A methionine on a loop, beside a patch of threonines and small residues, was the landmark of this site. The target was a META domain-containing protein from Demequina, possibly just one domain of it, and the binder was a helical miniprotein of 68 residues. Every structure and binding effect here was inferred by computation, not observed.

Here was the target: MAVTTRWIAASAAGLVLMMSGCSSSTAPDPVGTWGAADNANPQLILSSDGTVTGTDGCNTLNGNWTLEGDTVEFGPFASTRMACPDVDTWLANAVSATIDFDAMHLMDSTGAQLGTLDKQES

And here was the starting binder: SLAQEINRLIFNLNKYGPQLPDGDFKNSPEYQSAMARMVEIGDMSEEELEAFYDEMEALEEELQRRLQ

The predicted pose of the binder on its target:
Amino acid sequence: MAVTTRWIAASAAGLVLMMSGCSSSTAPDPVGTWGAADNANPQLILSSDGTVTGTDGCNTLNGNWTLEGDTVEFGPFASTRMACPDVDTWLANAVSATIDFDAMHLMDSTGAQLGTLDKQES
Amino acid sequence: SLAQEINRLIFNLNKYGPQLPDGDFKNSPEYQSAMARMVEIGDMSEEELEAFYDEMEALEEELQRRLQ
Repeated sequence: MAVTTRWIAASAAGLVLMMSGCSSSTAPDPVGTWGAADNANPQLILSSDGTVTGTDGCNTLNGNWTLEGDTVEFGPFASTRMACPDVDTWLANAVSATIDFDAMHLMDSTGAQLGTLDKQES
Repeated sequence: SLAQEINRLIFNLNKYGPQLPDGDFKNSPEYQSAMARMVEIGDMSEEELEAFYDEMEALEEELQRRLQ
């Protein structure tokens, strides 16, 4: 009597899916208008073509932006560079930003926070 | 001040210029020259600011005509 014994290796590979990635997956969208829609207050307008225009409350700013991971990086701003003794022109010093829902947090070249711009709805 | 008025005109050109359906306005030599010169406003004499203001006012008028 020949009985063929078949080796049945039941490998129970438990695939445990790590479901810890349920944080908000809405990536920030840098495109839009950030800040009040007038020349008296700081504002940035980021376009989908990678351009930025804005005002620091005194001067007009022109530049470019890219998204590096979760950080918006600005190229150097061209500025009208007028003196406005009653205006805090902090936005002109921004080199990067992070976005927290509808708030843009701007930082200088040392990584220090300069200020925050709220996203304009229209 | 005259420099402040020029600054406002530049900002308006950059804000509303992209609303035009074609690139003729933004690609014009007058517009591009103005954007290149904006960084010089702080170094301009009052006579130079007056001349630049007249140029910017003409660009604003052209923008308004095209937006209609």

The binder's first helix lay across the site, with Ala3 and Gln4 at the target's Met82, Asn7 and Ile10 at Thr60, and Phe11 and Lys15 at Ile45. Its second helix met the loop around the target's Thr80. Each variant was compared with the parent sequence, meaning the best design up to that point.

We began with R8S and V39Y. The binder's Arg8 had grazed the target's Asn39, while Val39 had rested on Ala78 and hydrogen bonded through its backbone to Arg81. The pair was predicted to impair binding, and the parent stayed. No reliable pose emerged. A tyrosine may have crowded the loop, but the two mutations could not be judged separately.

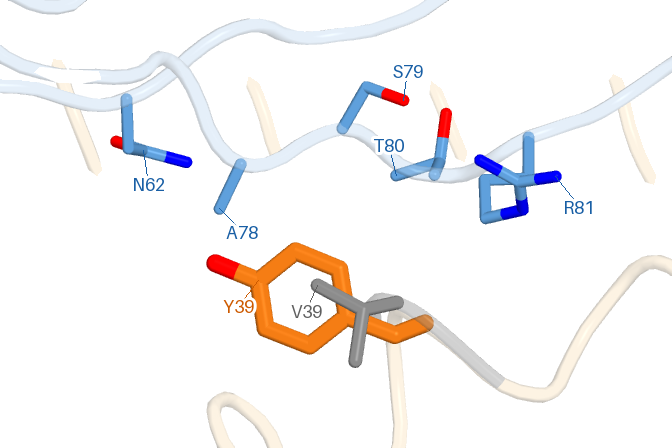
V39Y near the target's Ala78, Thr80 and Arg81, with the old side chain gray, the new one orange and target residues blue. In every panel, a dashed line is a polar contact in that particular model; the description keeps to bonds found in a majority of the models.

Next came N14F alone, replacing an asparagine that had hydrogen bonded to the target's Thr53 and Asn62. This was predicted to improve binding, and it became the parent sequence. The ring packed against the same two residues, which suggested that covering this surface could be worth more than those hydrogen bonds.

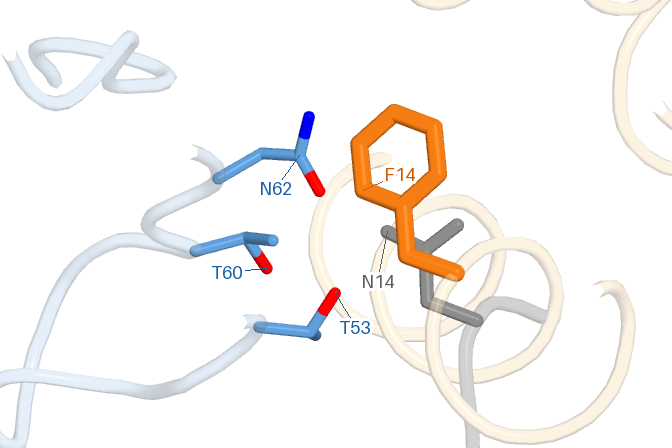
N14F beside the target's Thr53, Thr60 and Asn62.

R8H, F14S and G23D then arrived together. Arg8 had only brushed the target's Asn39, Phe14 had covered Thr53 and Asn62, and Gly23, in a binder loop, had made no lasting contact. Binding was predicted to improve, so all three were carried forward. His8 packed against Asn39 and hydrogen bonded to it, Ser14 hardly reached the target, and Asp23 stayed clear. The binder also shifted. Ile6 took up contact with Met82 as Gln4 left it, and Asn7 traded some backbone hydrogen bonding for a bond to Thr55 and packing on Cys58. No single mutation could claim the gain.

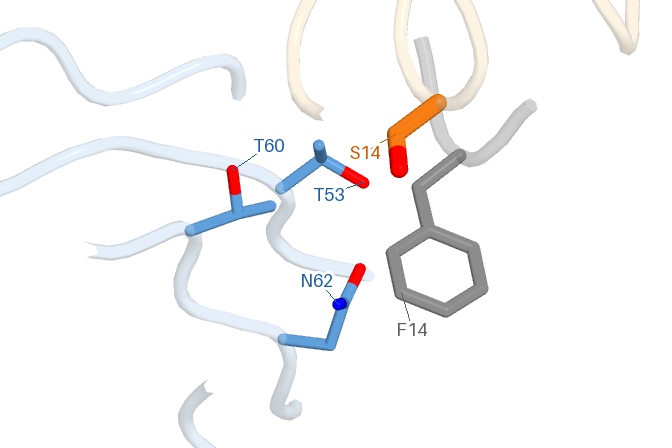
F14S with the target's Thr53, Thr60 and Asn62.

The following variant carried Q4M, N7M and K15R. In the parent, Gln4 touched the target's Val87 and Lys15 lay on Ile45. Asn7 hydrogen bonded to Thr55 and to both the side chain and backbone of Thr60, while nestling against Cys58, Asn59 and Met82. The mutations were predicted to impair binding severely, leaving no dependable pose. Methionine cannot reproduce an amide's hydrogen bonds, so position 7 was my main suspect.

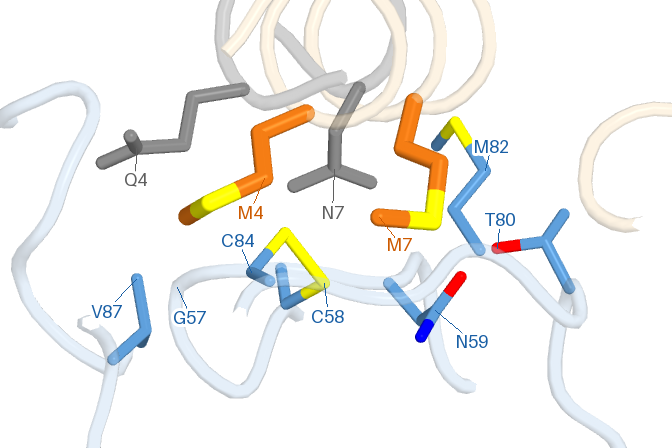
N7M and Q4M, laid onto the parent's pose, near the target's Cys58, Asn59, Met82 and Val87.

A3G removed just a methyl group, the one that sat against the target's Met82. The model predicted that this would greatly impair binding, and it was not kept. Gly3 scarcely met Met82, and the binder moved, losing Ile6's contact there and Asn7's contacts with Thr55 and Cys58. New contacts with Thr60 and Thr80 did not compensate. The methyl probably helped seat the helix, and glycine's flexibility may have added to the cost.

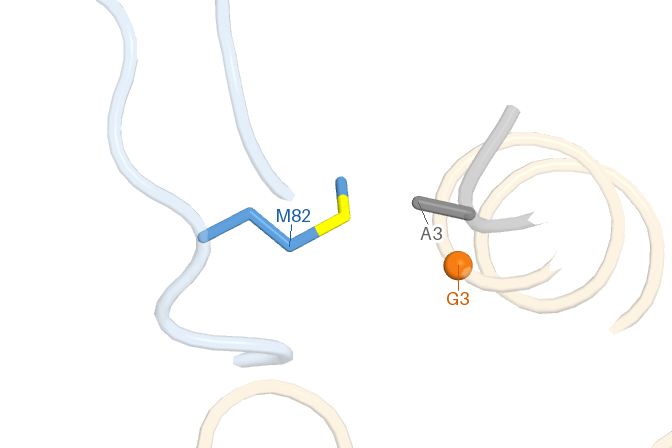
A3G at the target's Met82, with the old binder laid onto the new pose.

With I10P, the mutation fell on an isoleucine lying against the target's Thr60 and Thr80. It was predicted to impair binding heavily, and the binder could not be placed with confidence. Proline lacks the backbone NH that a helix needs, so it probably distorted the main binding helix as well as removing nonpolar contact.

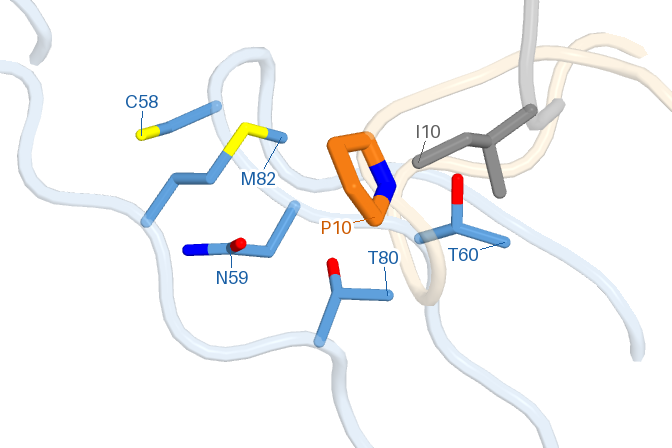
I10P, laid onto the parent's pose, near the target's Thr60, Thr80 and Met82.

Then we had N7Y, K15I and I41V. Asn7 had been bonded to the target's Thr55 and Thr60, Lys15 had leaned on Ile45, and Ile41 on Met82. Together they were predicted to impair binding by a wide margin, with no convincing complex. Tyrosine was plausibly too large for the asparagine's niche, though the other mutations may have contributed.

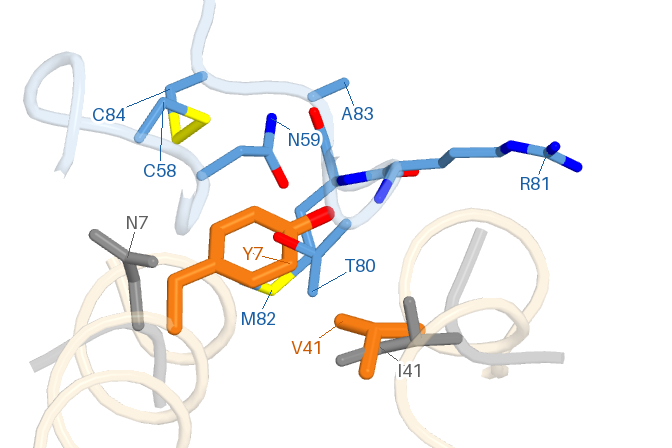
N7Y and I41V, laid onto the parent's pose, near the target's Cys58, Asn59, Thr80 and Met82.

F11L and K15E changed neighboring turns of the helix. Phe11 had spread over the target's Gln43, Ile45, Thr53, Gly54 and Thr55, with its backbone hydrogen bonded to Thr60, and Lys15 had touched Ile45. This variant was predicted to impair binding sharply, and its pose was uncertain. A glycine in a strand leaves room for a flat ring, which leucine might fill poorly. The charge reversal at position 15 was another possible cause.

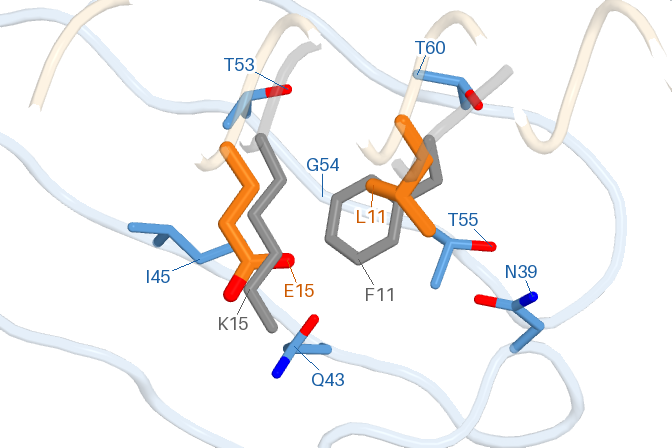
F11L and K15E over the target's Gln43, Ile45, Thr53, Gly54 and Thr55.

F11H changed only the ring that covered the target's Gly54 and its neighbors. By itself, it was predicted to impair binding drastically, and no trustworthy pose was found. Histidine is flat and aromatic too, but smaller and more polar, so the patch seemed to need size and hydrophobicity along with flatness.

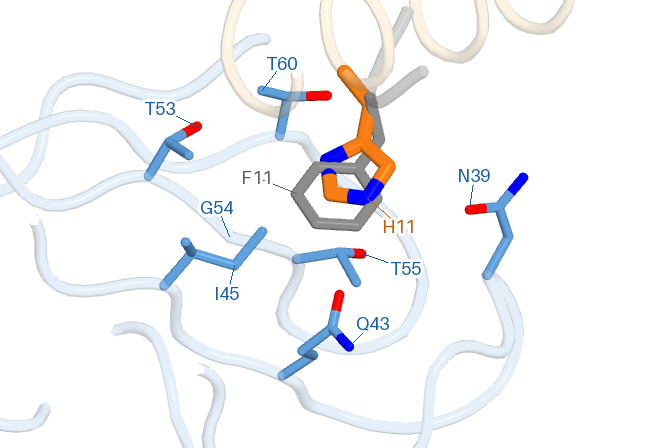
F11H facing the target's Ile45, Thr53, Gly54 and Thr55.

Another variant combined N7M, S14P and M38F. Asn7 had bonded to the target's Thr55 and Thr60, Ser14 had skimmed Thr53 and Thr60, and Met38 had rested on Thr80. Binding was predicted to be badly impaired, and the binder found no settled position. Both the missing amide and a proline within the helix were credible causes, so little could be learned about Phe38.

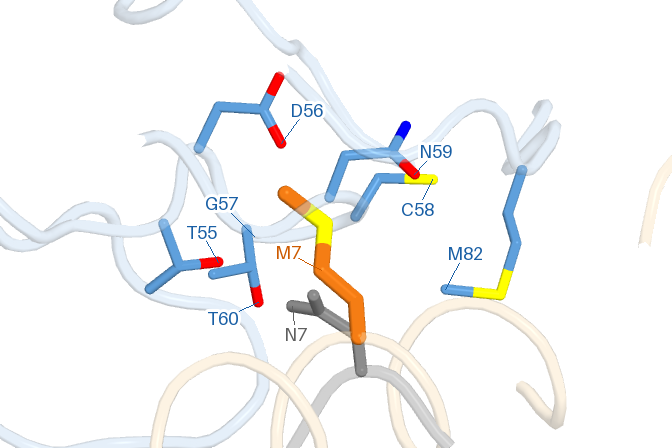
N7M, laid onto the parent's pose, among the target's Thr55, Cys58, Asn59 and Thr60.

N7L and K15I again altered the asparagine bonded to the target's Thr55 and Thr60 and the lysine on Ile45. They were predicted to impair binding profoundly, without a reliable pose. Leucine is close to asparagine in size and shape, which hinted that polarity mattered at position 7. Still, Lys15 had changed as well.

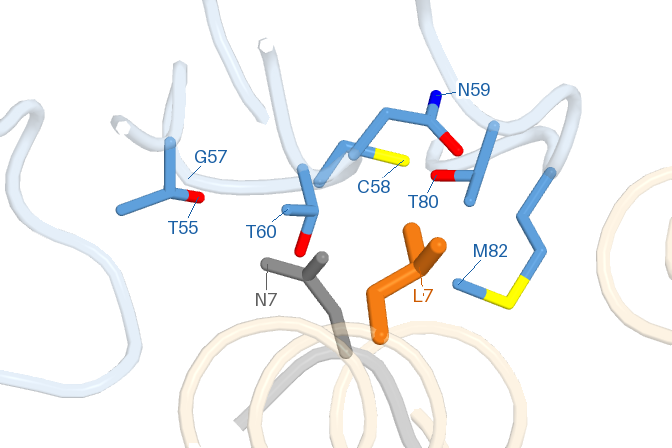
N7L, laid onto the parent's pose, beside the target's Thr55, Cys58, Asn59 and Thr60.

We turned to E5Q and S14F. Glu5 had no persistent contact with the target, and Ser14 only just reached Thr53 and Thr60. The pair was predicted to improve binding and became the new parent sequence. Phe14 packed on Thr60, while Gln5 remained out of contact. Lys15 gained a hydrogen bond to Gln43, and His8 lost its bond to Asn39. The ring was the likelier contributor, given its earlier effect alone, although removing a negative charge might also have helped.

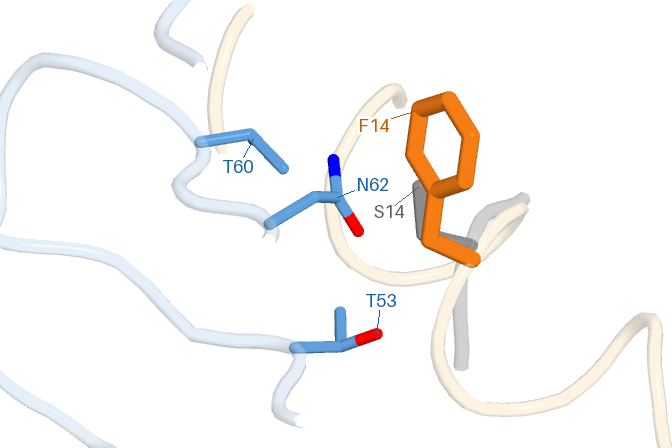
S14F next to the target's Thr53, Thr60 and Asn62.

F11N put a small amide in place of the ring spanning the target's Ile45, Gly54 and their neighbors. It was predicted to impair binding very substantially, and no clear pose survived. As with histidine, a smaller, more polar side chain probably could not cover this patch.

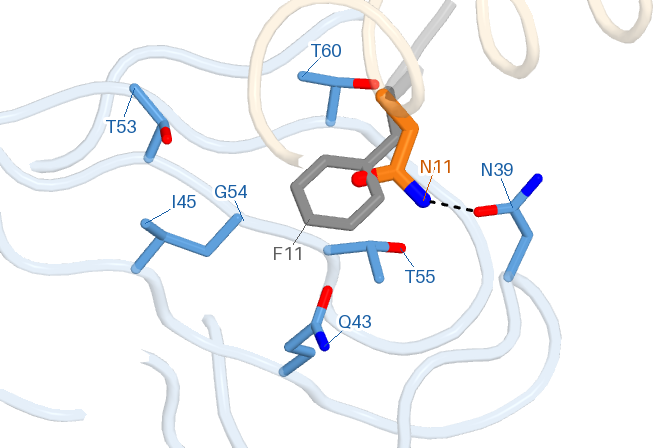
F11N above the target's Ile45, Thr53, Gly54 and Thr55.

A3V and I10Q came as a pair, changing the binder's alanine at the target's Met82 and its isoleucine at Thr60. The calculation predicted that they would strongly impair binding, and it gave no firm placement. Branched valine may have crowded Met82, or glutamine may have been a poor substitute for a nonpolar contact.

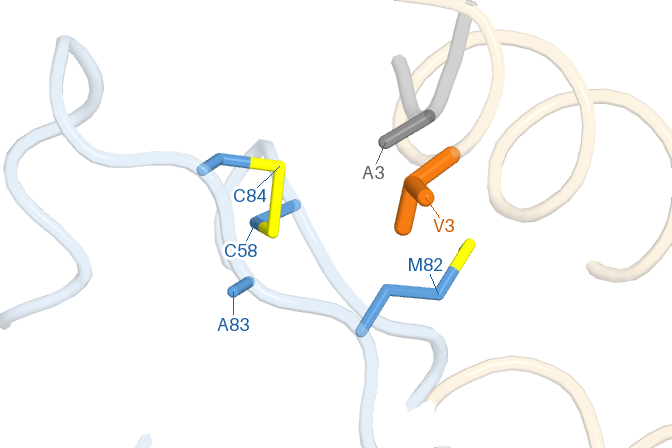
A3V, laid onto the parent's pose, near the target's Cys58, Met82, Ala83 and Cys84.

F11Y, V39N and I41P involved both binding helices. Phe11 had covered the target's Ile45 and Gly54 patch, Val39 had grazed Arg81, and Ile41 had pressed on Met82. These too were predicted to impair binding severely. Tyr11 stayed on the patch and hydrogen bonded to Gln43, but lost Ile45, while Lys15 lost its own bond to Gln43. Asn39 of the binder only brushed Ser79 and Arg81, and Pro41 let go of Met82. New contacts from His8 and Phe14 were not enough. The proline could have accounted for much of the loss, so tyrosine's own effect remained open.

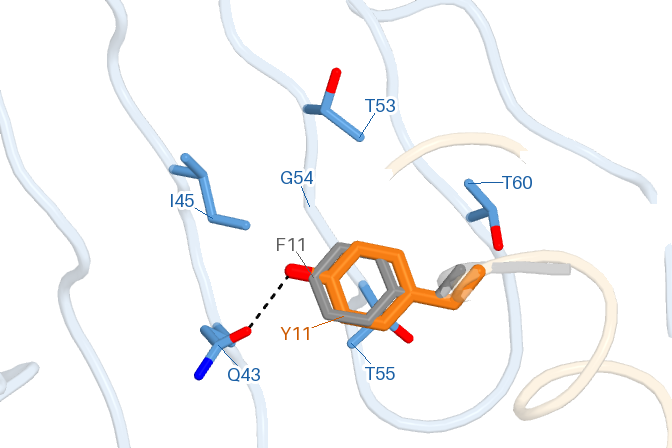
F11Y against the target's Gln43, Ile45, Thr53, Gly54 and Thr55.

F14Y added a hydroxyl to the ring resting on the target's Thr60. Predicted binding was essentially unchanged, and the parent stayed. Tyr14 reached Thr53 and Asn62 as well, and His8 regained its hydrogen bond to Asn39. Those added contacts did not explain the even result, but the position appeared to accept either ring.

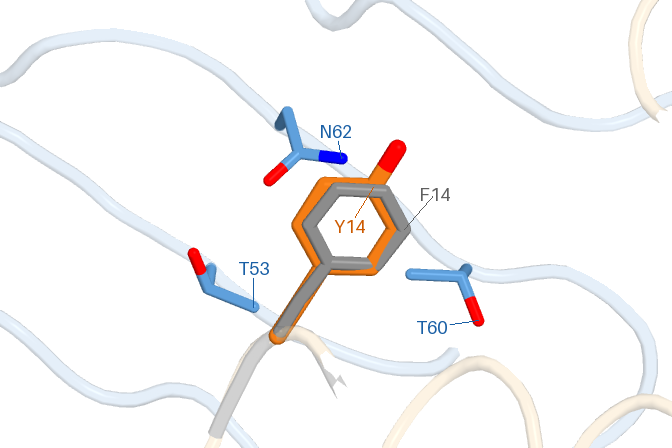
F14Y alongside the target's Thr53, Thr60 and Asn62.

A3I, F11H and F14M replaced the alanine on the target's Met82, the ring over Gly54 and the ring on Thr60. The combination was predicted to impair binding greatly, with no credible pose. F11H had done as much alone, so this said little about the other two mutations.

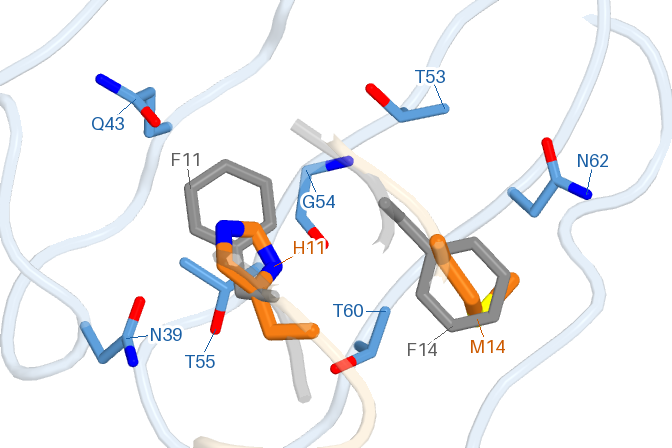
F11H and F14M near the target's Thr53, Gly54, Thr55, Thr60 and Asn62.

The best design was therefore the parent sequence established by E5Q and S14F. Relative to the start it carried E5Q, R8H, N14F and G23D, and it was predicted to bind far better, with a confidently modelled interface.

Its sequence was: SLAQQINHLIFNLFKYGPQLPDDDFKNSPEYQSAMARMVEIGDMSEEELEAFYDEMEALEEELQRRLQ

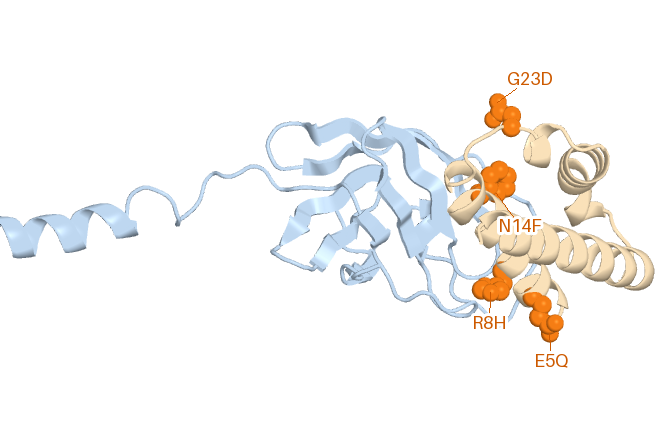
The whole final complex, with the target pale blue, the binder pale orange and the side chains that differ from the start as orange spheres.

So what did this target want? The predictions favored an unbroken helix with a large hydrophobic ring at position 11, where Phe covered the target's Ile45, Gly54 and their neighbors. They favored Ala3 against Met82, and either Phe or Tyr at position 14, by Thr60. Asn7 supplied a compact amide for Thr55 and Thr60, and every variant that replaced it fared far worse, though it was never changed alone.

Around that core, the favored design placed the binder's Ile6 and Ile41 on Met82, Ile10 on Thr60 and Met38 on Thr80. His8 met the target's Asn39, and Lys15 met Gln43 and Ile45. These side chains were less firmly established as the best choices. What the predictions most clearly disfavored was glycine at position 3, proline at position 10, and smaller polar residues at position 11.